# Substitutions in a minibinder against a Bdellovibrionales nucleotidyltransferase

The site on this Bdellovibrionales nucleotidyltransferase posed two chemical demands. A binder had to cover a hydrophobic helix rich in phenylalanine while also pairing with the polar backbone of neighboring strand and loop segments.

Target sequence: MSQTLESIKNLLRDHSDALSQFKVAKLYIFGSFAKGYASEKSDIDILVEFLPDAKIGFFEFLNLQYALEDILKRKVDLVSKDGIHPALKNQILDEAVDVA

Starting minibinder, 94 residues: MSIEEALERLEELIREFREMVKNVDEGNRLMGEDAVDFLEYVEEIAERREEEGEEEGEEVIRELLEFALEIAEKFRKFARWHGFGEKEDEDEDD

Predicted starting complex, target first:
């Protein structure tokens, strides 16, 4: 059975304790799952907002991505909200769905 | 891949990524510098062993270089999402 936007949101909420170590303030889903046309082979696109004072290194970012992949059992494309490519920013923010 | 091949590829990637990080926005600076610093550290270790001609531990150095190349590949994907240094790729359309 294919994962849905709601099932992904529920999984992320259920594992919030495991994710708290990564200084995450908010998570959003964007891309094909947020727009409703994801297939069984689609990656899950996740936008992360870190706490205001967080100093996140590249390896902490990768470890968060791996943790999300473990929770969701699917490849994840992780994007930092504070660092989104300018050409993609409006599109991603317009389609992003808050997990909370 | 041989140690020599991996090291040459890593050197090329480090040069590319140093240019990317010079112009990165403040929000991405720590992550960009963190990634490139790691790659440079691995390059230094591998170059020192090659200059000293050490044969023992060759498998460990090869594995470290392959890991560094994997990290570099992940950094390239990260950079595409975060708008690093678009100008170093002059042949890219748009």
């Amino acid at each position: 059975m294919s994962q849905t936007l709601e099932s992904i949101k529920n999984l992320l909420r259920d594992h919030s304790d495991a994710l708290s170590q990564f200084k995450v303030a908010k998570l959003y889903i964007f891309g094909s799952f947020a727009k409703g046309y994801a297939s069984e082979k689609s990656d899950i696109d996740i936008l992360v907002e870190f706490l205001p004072d967080a100093k996140i290194g590249f390896f902490e970012f990768l470890n968060l991505q791996y943790a999300l992949e473990d929770i969701l059992k699917r490849k994840v494309d992780l994007v930092s909200k504070d660092g989104i490519h300018p050409a993609l920013k409006n599109q991603i923010l317009d389609e992003a769905v808050d997990v909370a | 891949m041989s140690i020599e091949e991996a090291l040459e590829r890593l050197e090329e990637l480090i040069r590319e990524f140093r240019e990317m990080v010079k112009n990165v926005d403040e929000g991405n600076r720590l992550m960009g510098e963190d990634a490139v610093d790691f790659l440079e550290y691995v390059e230094e270790i591998a170059e020192r062993r090659e200059e000293e001609g050490e044969e023992e531990g060759e498998e460990v150095i090869r594995e470290l270089l392959e890991f560094a190349l994997e990290i570099a590949e992940k950094f390239r994907k990260f950079a595409r999402w975060h708008g690093f240094g678009e100008k170093e790729d002059e042949d890219e359309d748009d």

The binder met the site mainly through its second and third helices. Each trial modified the best design so far, called the incumbent. All structures, and every gain, loss or lack of change described here, were computed rather than measured.

## 1. His82→Gln

Predicted binding improved with His82→Gln in helix 3, and this design became the incumbent. Both residues hydrogen-bonded to the backbone of target Ser80. Glutamine exchanged packing against target Val79 and Gly83 for packing against Ser80, and its backbone gained a hydrogen bond to that of target His85. A flexible amide may fit this polar stretch more easily than a ring.

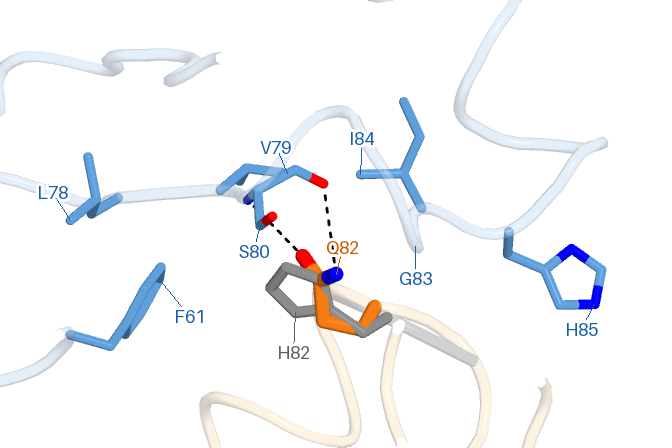
His82→Gln near target Val79, Ser80 and His85, with the old side chain gray, the new one orange and target residues blue. These views use one predicted model apiece and draw its polar contacts as dashes; the discussion ignores those that don't recur across predictions.

## 2. Trp81→Arg + Phe84→Tyr

Trp81→Arg + Phe84→Tyr increased predicted affinity, and both were carried forward with Gln82. In helix 3, tryptophan had touched target Phe30, Asp77 and Val79, whereas arginine touched only the oppositely charged Asp77. In the following loop, tyrosine rested against target His85, where phenylalanine had made no steady contact. Binder Asp25 also reached target Gly83, and binder Gln82 reached target Val79. Neither substitution could be credited alone.

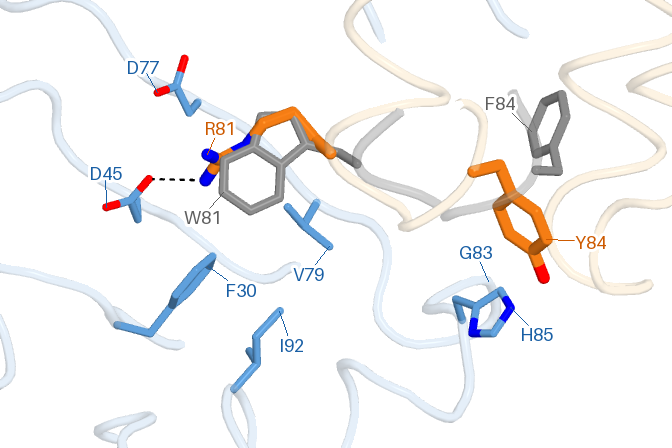
Trp81→Arg + Phe84→Tyr with target Phe30, Asp77, Val79 and His85.

## 3. Gly27→Pro

Gly27→Pro in helix 2 left predicted binding essentially unchanged and was not kept. Proline packed against target Asp82 and Gly83, which glycine had only grazed, but binder Asp25 lost its contact with target Gly83.

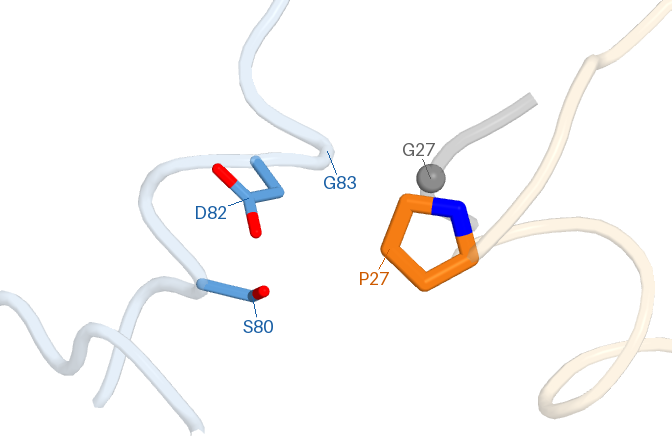
Gly27→Pro beside target Ser80, Asp82 and Gly83.

## 4. Ile71→Ala

With Ile71→Ala in helix 3, the design was expected to be a much weaker binder. Isoleucine had covered target Phe58 and Phe59, while alanine touched Phe58 and Leu62. A methyl group probably left this aromatic patch underfilled. Binder Asp34 also came close to target Glu60, a potentially repulsive pairing.

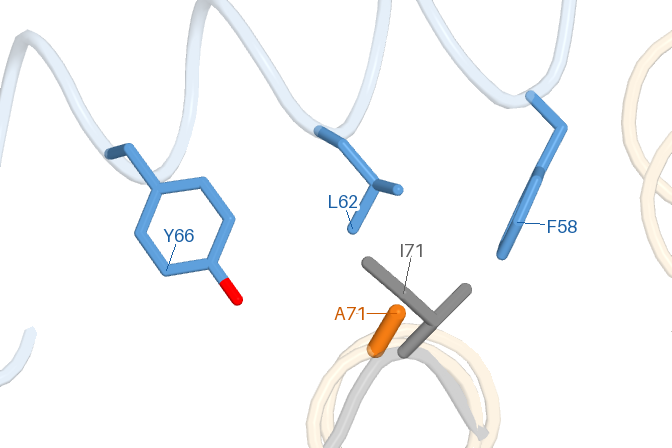
Ile71→Ala with target Phe58, Leu62 and Tyr66, the old binder overlaid on the new pose.

## 5. Glu51→Pro

Predicted affinity held about level after Glu51→Pro, so the incumbent stayed. Neither residue at this helix 2 position made steady contact with the target, which may explain why even proline, usually disruptive in helices, was tolerated.

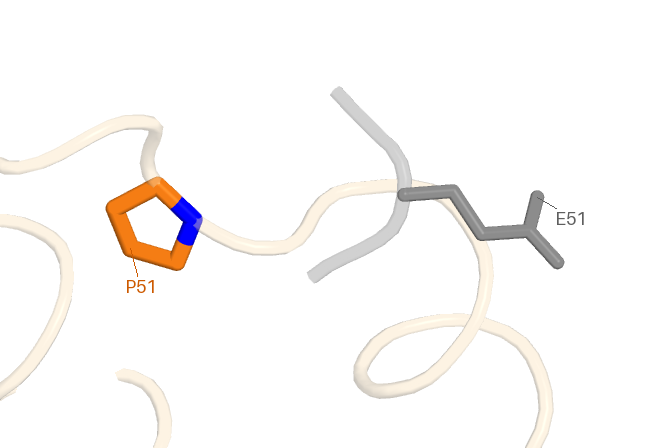
Glu51→Pro, with the old binder overlaid on the new pose and no target residue near enough to draw.

## 6. Asn28→His

Asn28→His in helix 2 sharply reduced predicted binding. Both residues lay against target Gly83 and hydrogen-bonded to its backbone. Binder Asp25 lost its contact there, but that had also happened in the neutral trial 3. The contacts therefore did not explain the penalty.

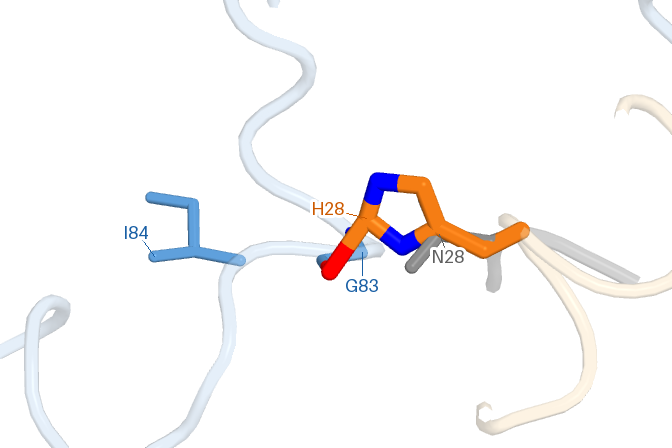
Asn28→His beside target Gly83 and Ile84.

## 7. Arg81→Lys

Arg81→Lys was expected to hurt binding, and arginine was retained. Lysine still packed against target Asp77 and even added a salt bridge to it, so the local contacts offered no clear cause. Arginine's broad guanidinium group may have contributed something beyond positive charge.

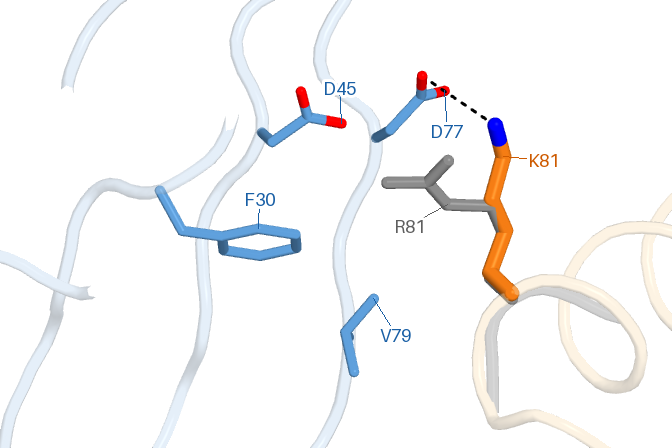
Arg81→Lys with target Phe30, Asp45, Asp77 and Val79.

## 8. Ala35→Leu + Phe78→Met

Predicted affinity decreased with Ala35→Leu + Phe78→Met. In helix 2, alanine had sat against target Phe58, which the larger leucine hardly touched. In helix 3, methionine preserved the contacts with target Phe58 and Phe61. Among other shifts, binder Leu30 lost its packing against target Ile56, and binder Asp34 against target Phe58. Leucine's bulk may have disturbed helix 2, although neither substitution was tested alone.

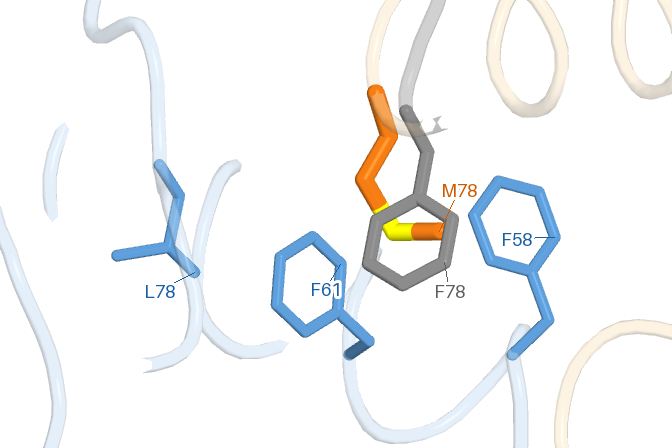
Phe78→Met with target Phe58, Phe61 and Leu78.

## 9. Arg18→Lys + Leu30→Ile

Arg18→Lys + Leu30→Ile made no appreciable difference to predicted binding, and neither was adopted. Binder position 18, in helix 1, had no steady target contact in either form. In helix 2, isoleucine kept leucine's contact with target Lys55 but not Ile56, and binder Met31 lost target Gly57. Packing along this target loop appeared to have some latitude.

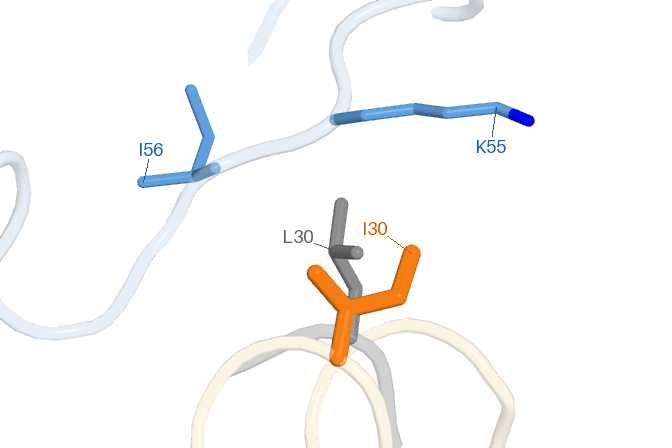
Leu30→Ile beside target Lys55 and Ile56.

## 10. Ile71→Leu

The Ile71→Leu variant was expected to be a weaker binder than the incumbent. Leucine still reached target Phe58 and Phe59, although binder Asp34 no longer packed against Phe58. The decrease was smaller than with alanine in trial 4, suggesting that both bulk and isoleucine's branching pattern mattered.

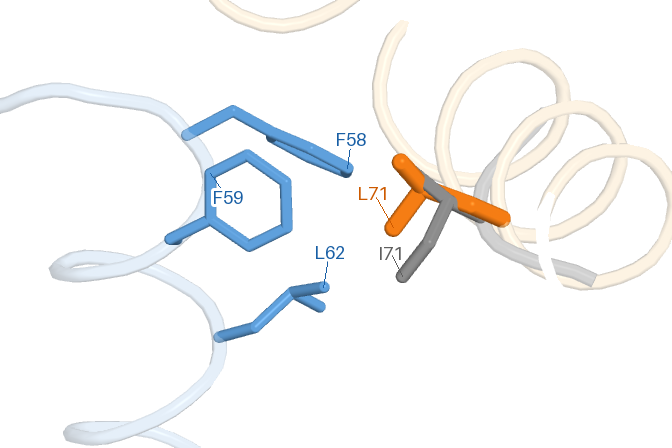
Ile71→Leu with target Phe58, Phe59 and Leu62.

## 11. Phe38→Leu

Phe38→Leu in helix 2 caused a large decrease in predicted affinity. Leucine remained against target Phe59, but binder Ile71 lost its contact with that ring. The broad aromatic face of binder Phe38 may have organized a hydrophobic cluster that leucine could not maintain.

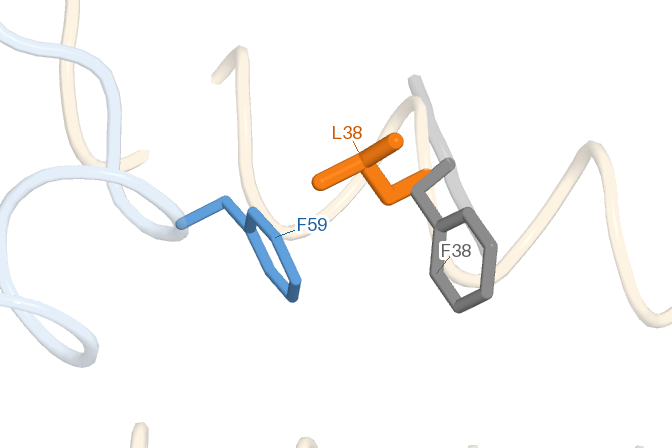
Phe38→Leu beside target Phe59.

## 12. Ile71→Ala + Glu88→Leu

Predicted binding was greatly reduced by Ile71→Ala + Glu88→Leu. The binder shifted on the target, and alanine touched target Leu62 in place of Phe58 and Phe59. Binder loop position 88 had no steady contact before or after. New contacts, including a salt bridge from binder Lys74 to target Glu69, did not compensate. Given trial 4, the alanine was the likely cause.

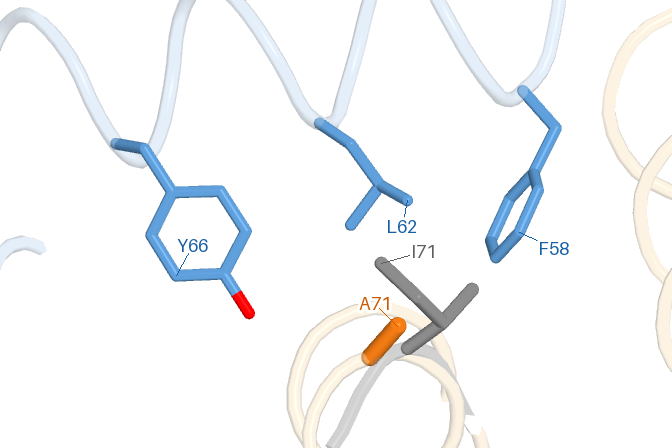
Ile71→Ala near target Phe58, Leu62 and Tyr66, with the old binder superimposed on the new pose.

## 13. Phe78→Val

Phe78→Val was roughly neutral for predicted binding, and phenylalanine stayed. The smaller valine still contacted target Phe58 and Phe61, so an aromatic ring seemed dispensable here. Nearby, binder Arg81 traded packing against target Asp77 for Leu88 and gained a backbone hydrogen bond with target His85.

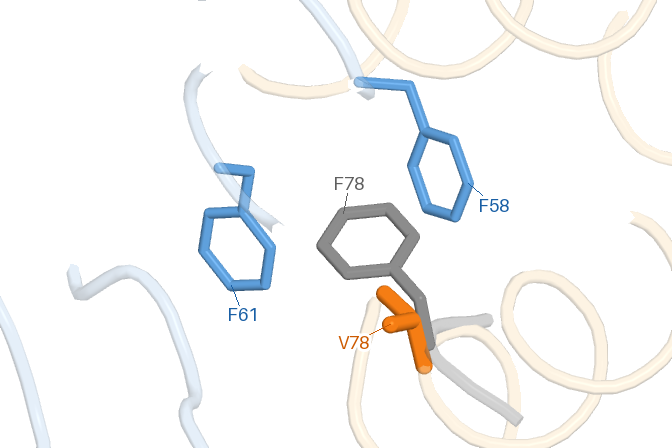
Phe78→Val with target Phe58 and Phe61.

## 14. Gly83→Ala

Gly83→Ala, in the binder loop after helix 3, reduced predicted binding. Both residues only brushed target His85 and Leu88. Binder Lys87 gained a salt bridge to target Asp45, but packing was lost between binder Gln82 and target Val79, and between binder Asp34 and target Phe58. Glycine may have allowed a backbone turn that positioned its neighbors.

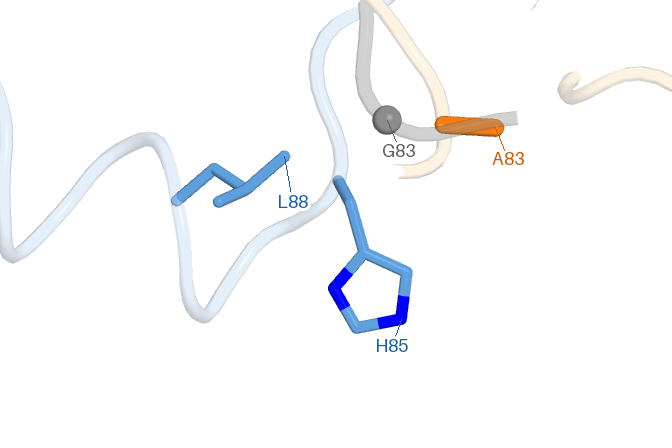
Binder Gly83→Ala near target His85 and Leu88.

## 15. Gly27→Pro + Ile71→Ala

Together, Gly27→Pro + Ile71→Ala were expected to hurt binding. Proline, like glycine, only skimmed target Asp82 and Gly83, while alanine again gave up target Phe58 and Phe59 for Leu62. Binder Asp34 approached the like-charged target Glu60, and binder Lys74 paired with target Glu69. The contacts did not show why the decrease was milder than in trials 4 and 12.

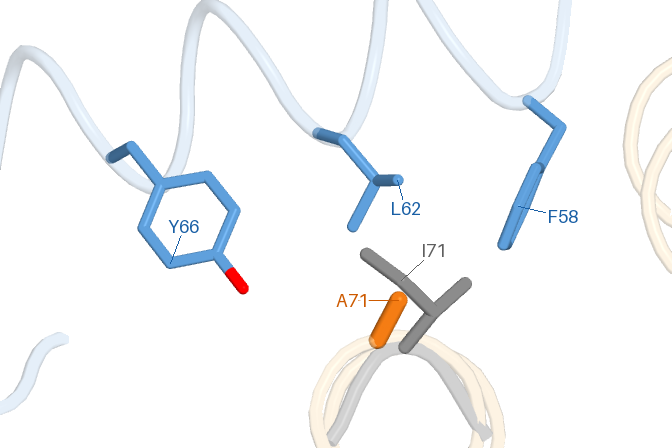
Ile71→Ala beside target Phe58, Leu62 and Tyr66, the old binder laid over the new pose.

## 16. Gln82→His

The reversion Gln82→His decreased predicted affinity. Histidine packed against target Val79, Ser80 and Gly83 and kept the hydrogen bond to the Ser80 backbone, but those to the backbones of target Gly83 and His85 disappeared. As in trial 1, hydrogen bonding appeared to matter more here than additional packing.

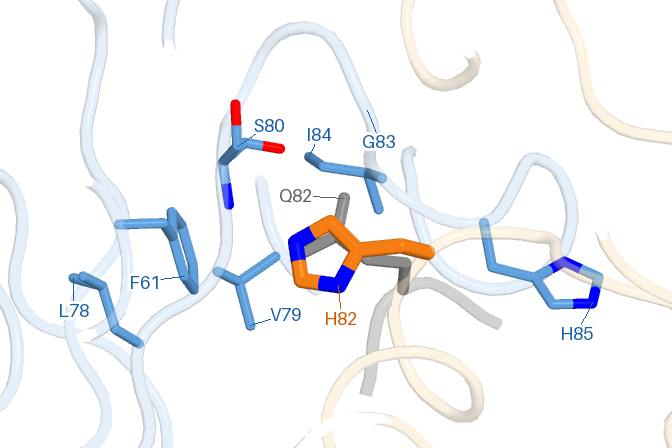
Gln82→His with target Val79, Ser80, Gly83 and His85.

## The final design and what the predictions favored

The best design came from trial 2 and carried His82→Gln + Trp81→Arg + Phe84→Tyr. It was expected to be a stronger binder than the starting design, and its interface was modelled with confidence.

Final sequence: MSIEEALERLEELIREFREMVKNVDEGNRLMGEDAVDFLEYVEEIAERREEEGEEEGEEVIRELLEFALEIAEKFRKFARRQGYGEKEDEDEDD

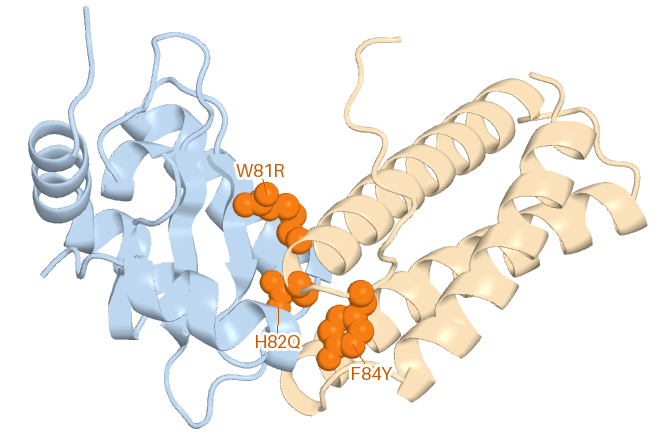
The final complex, with the target pale blue, the binder pale orange and the substituted side chains as orange spheres.

Against target Phe58 and Phe59, the predictions favored an aromatic ring at binder position 38 and isoleucine at 71. Binder Met31, Ala35, Phe75 and Phe78 completed the hydrophobic face, with valine tolerated at 78. Along the target backbone from Ser80 to His85, they favored the amides of binder Asn28 and Gln82 over histidine. Binder Arg81 and Tyr84 were favored as a pair, facing target Asp77 and His85, with glycine kept at binder position 83.

The binder changes to avoid, by these predictions, were shrinking or reshaping Ile71, leucine at 38, histidine at 28 or 82, lysine at 81, alanine at 83, and Leu35 combined with Met78. No variant that added a salt bridge improved predicted binding, which suggested that close hydrophobic fit and hydrogen bonds to the target backbone should take priority.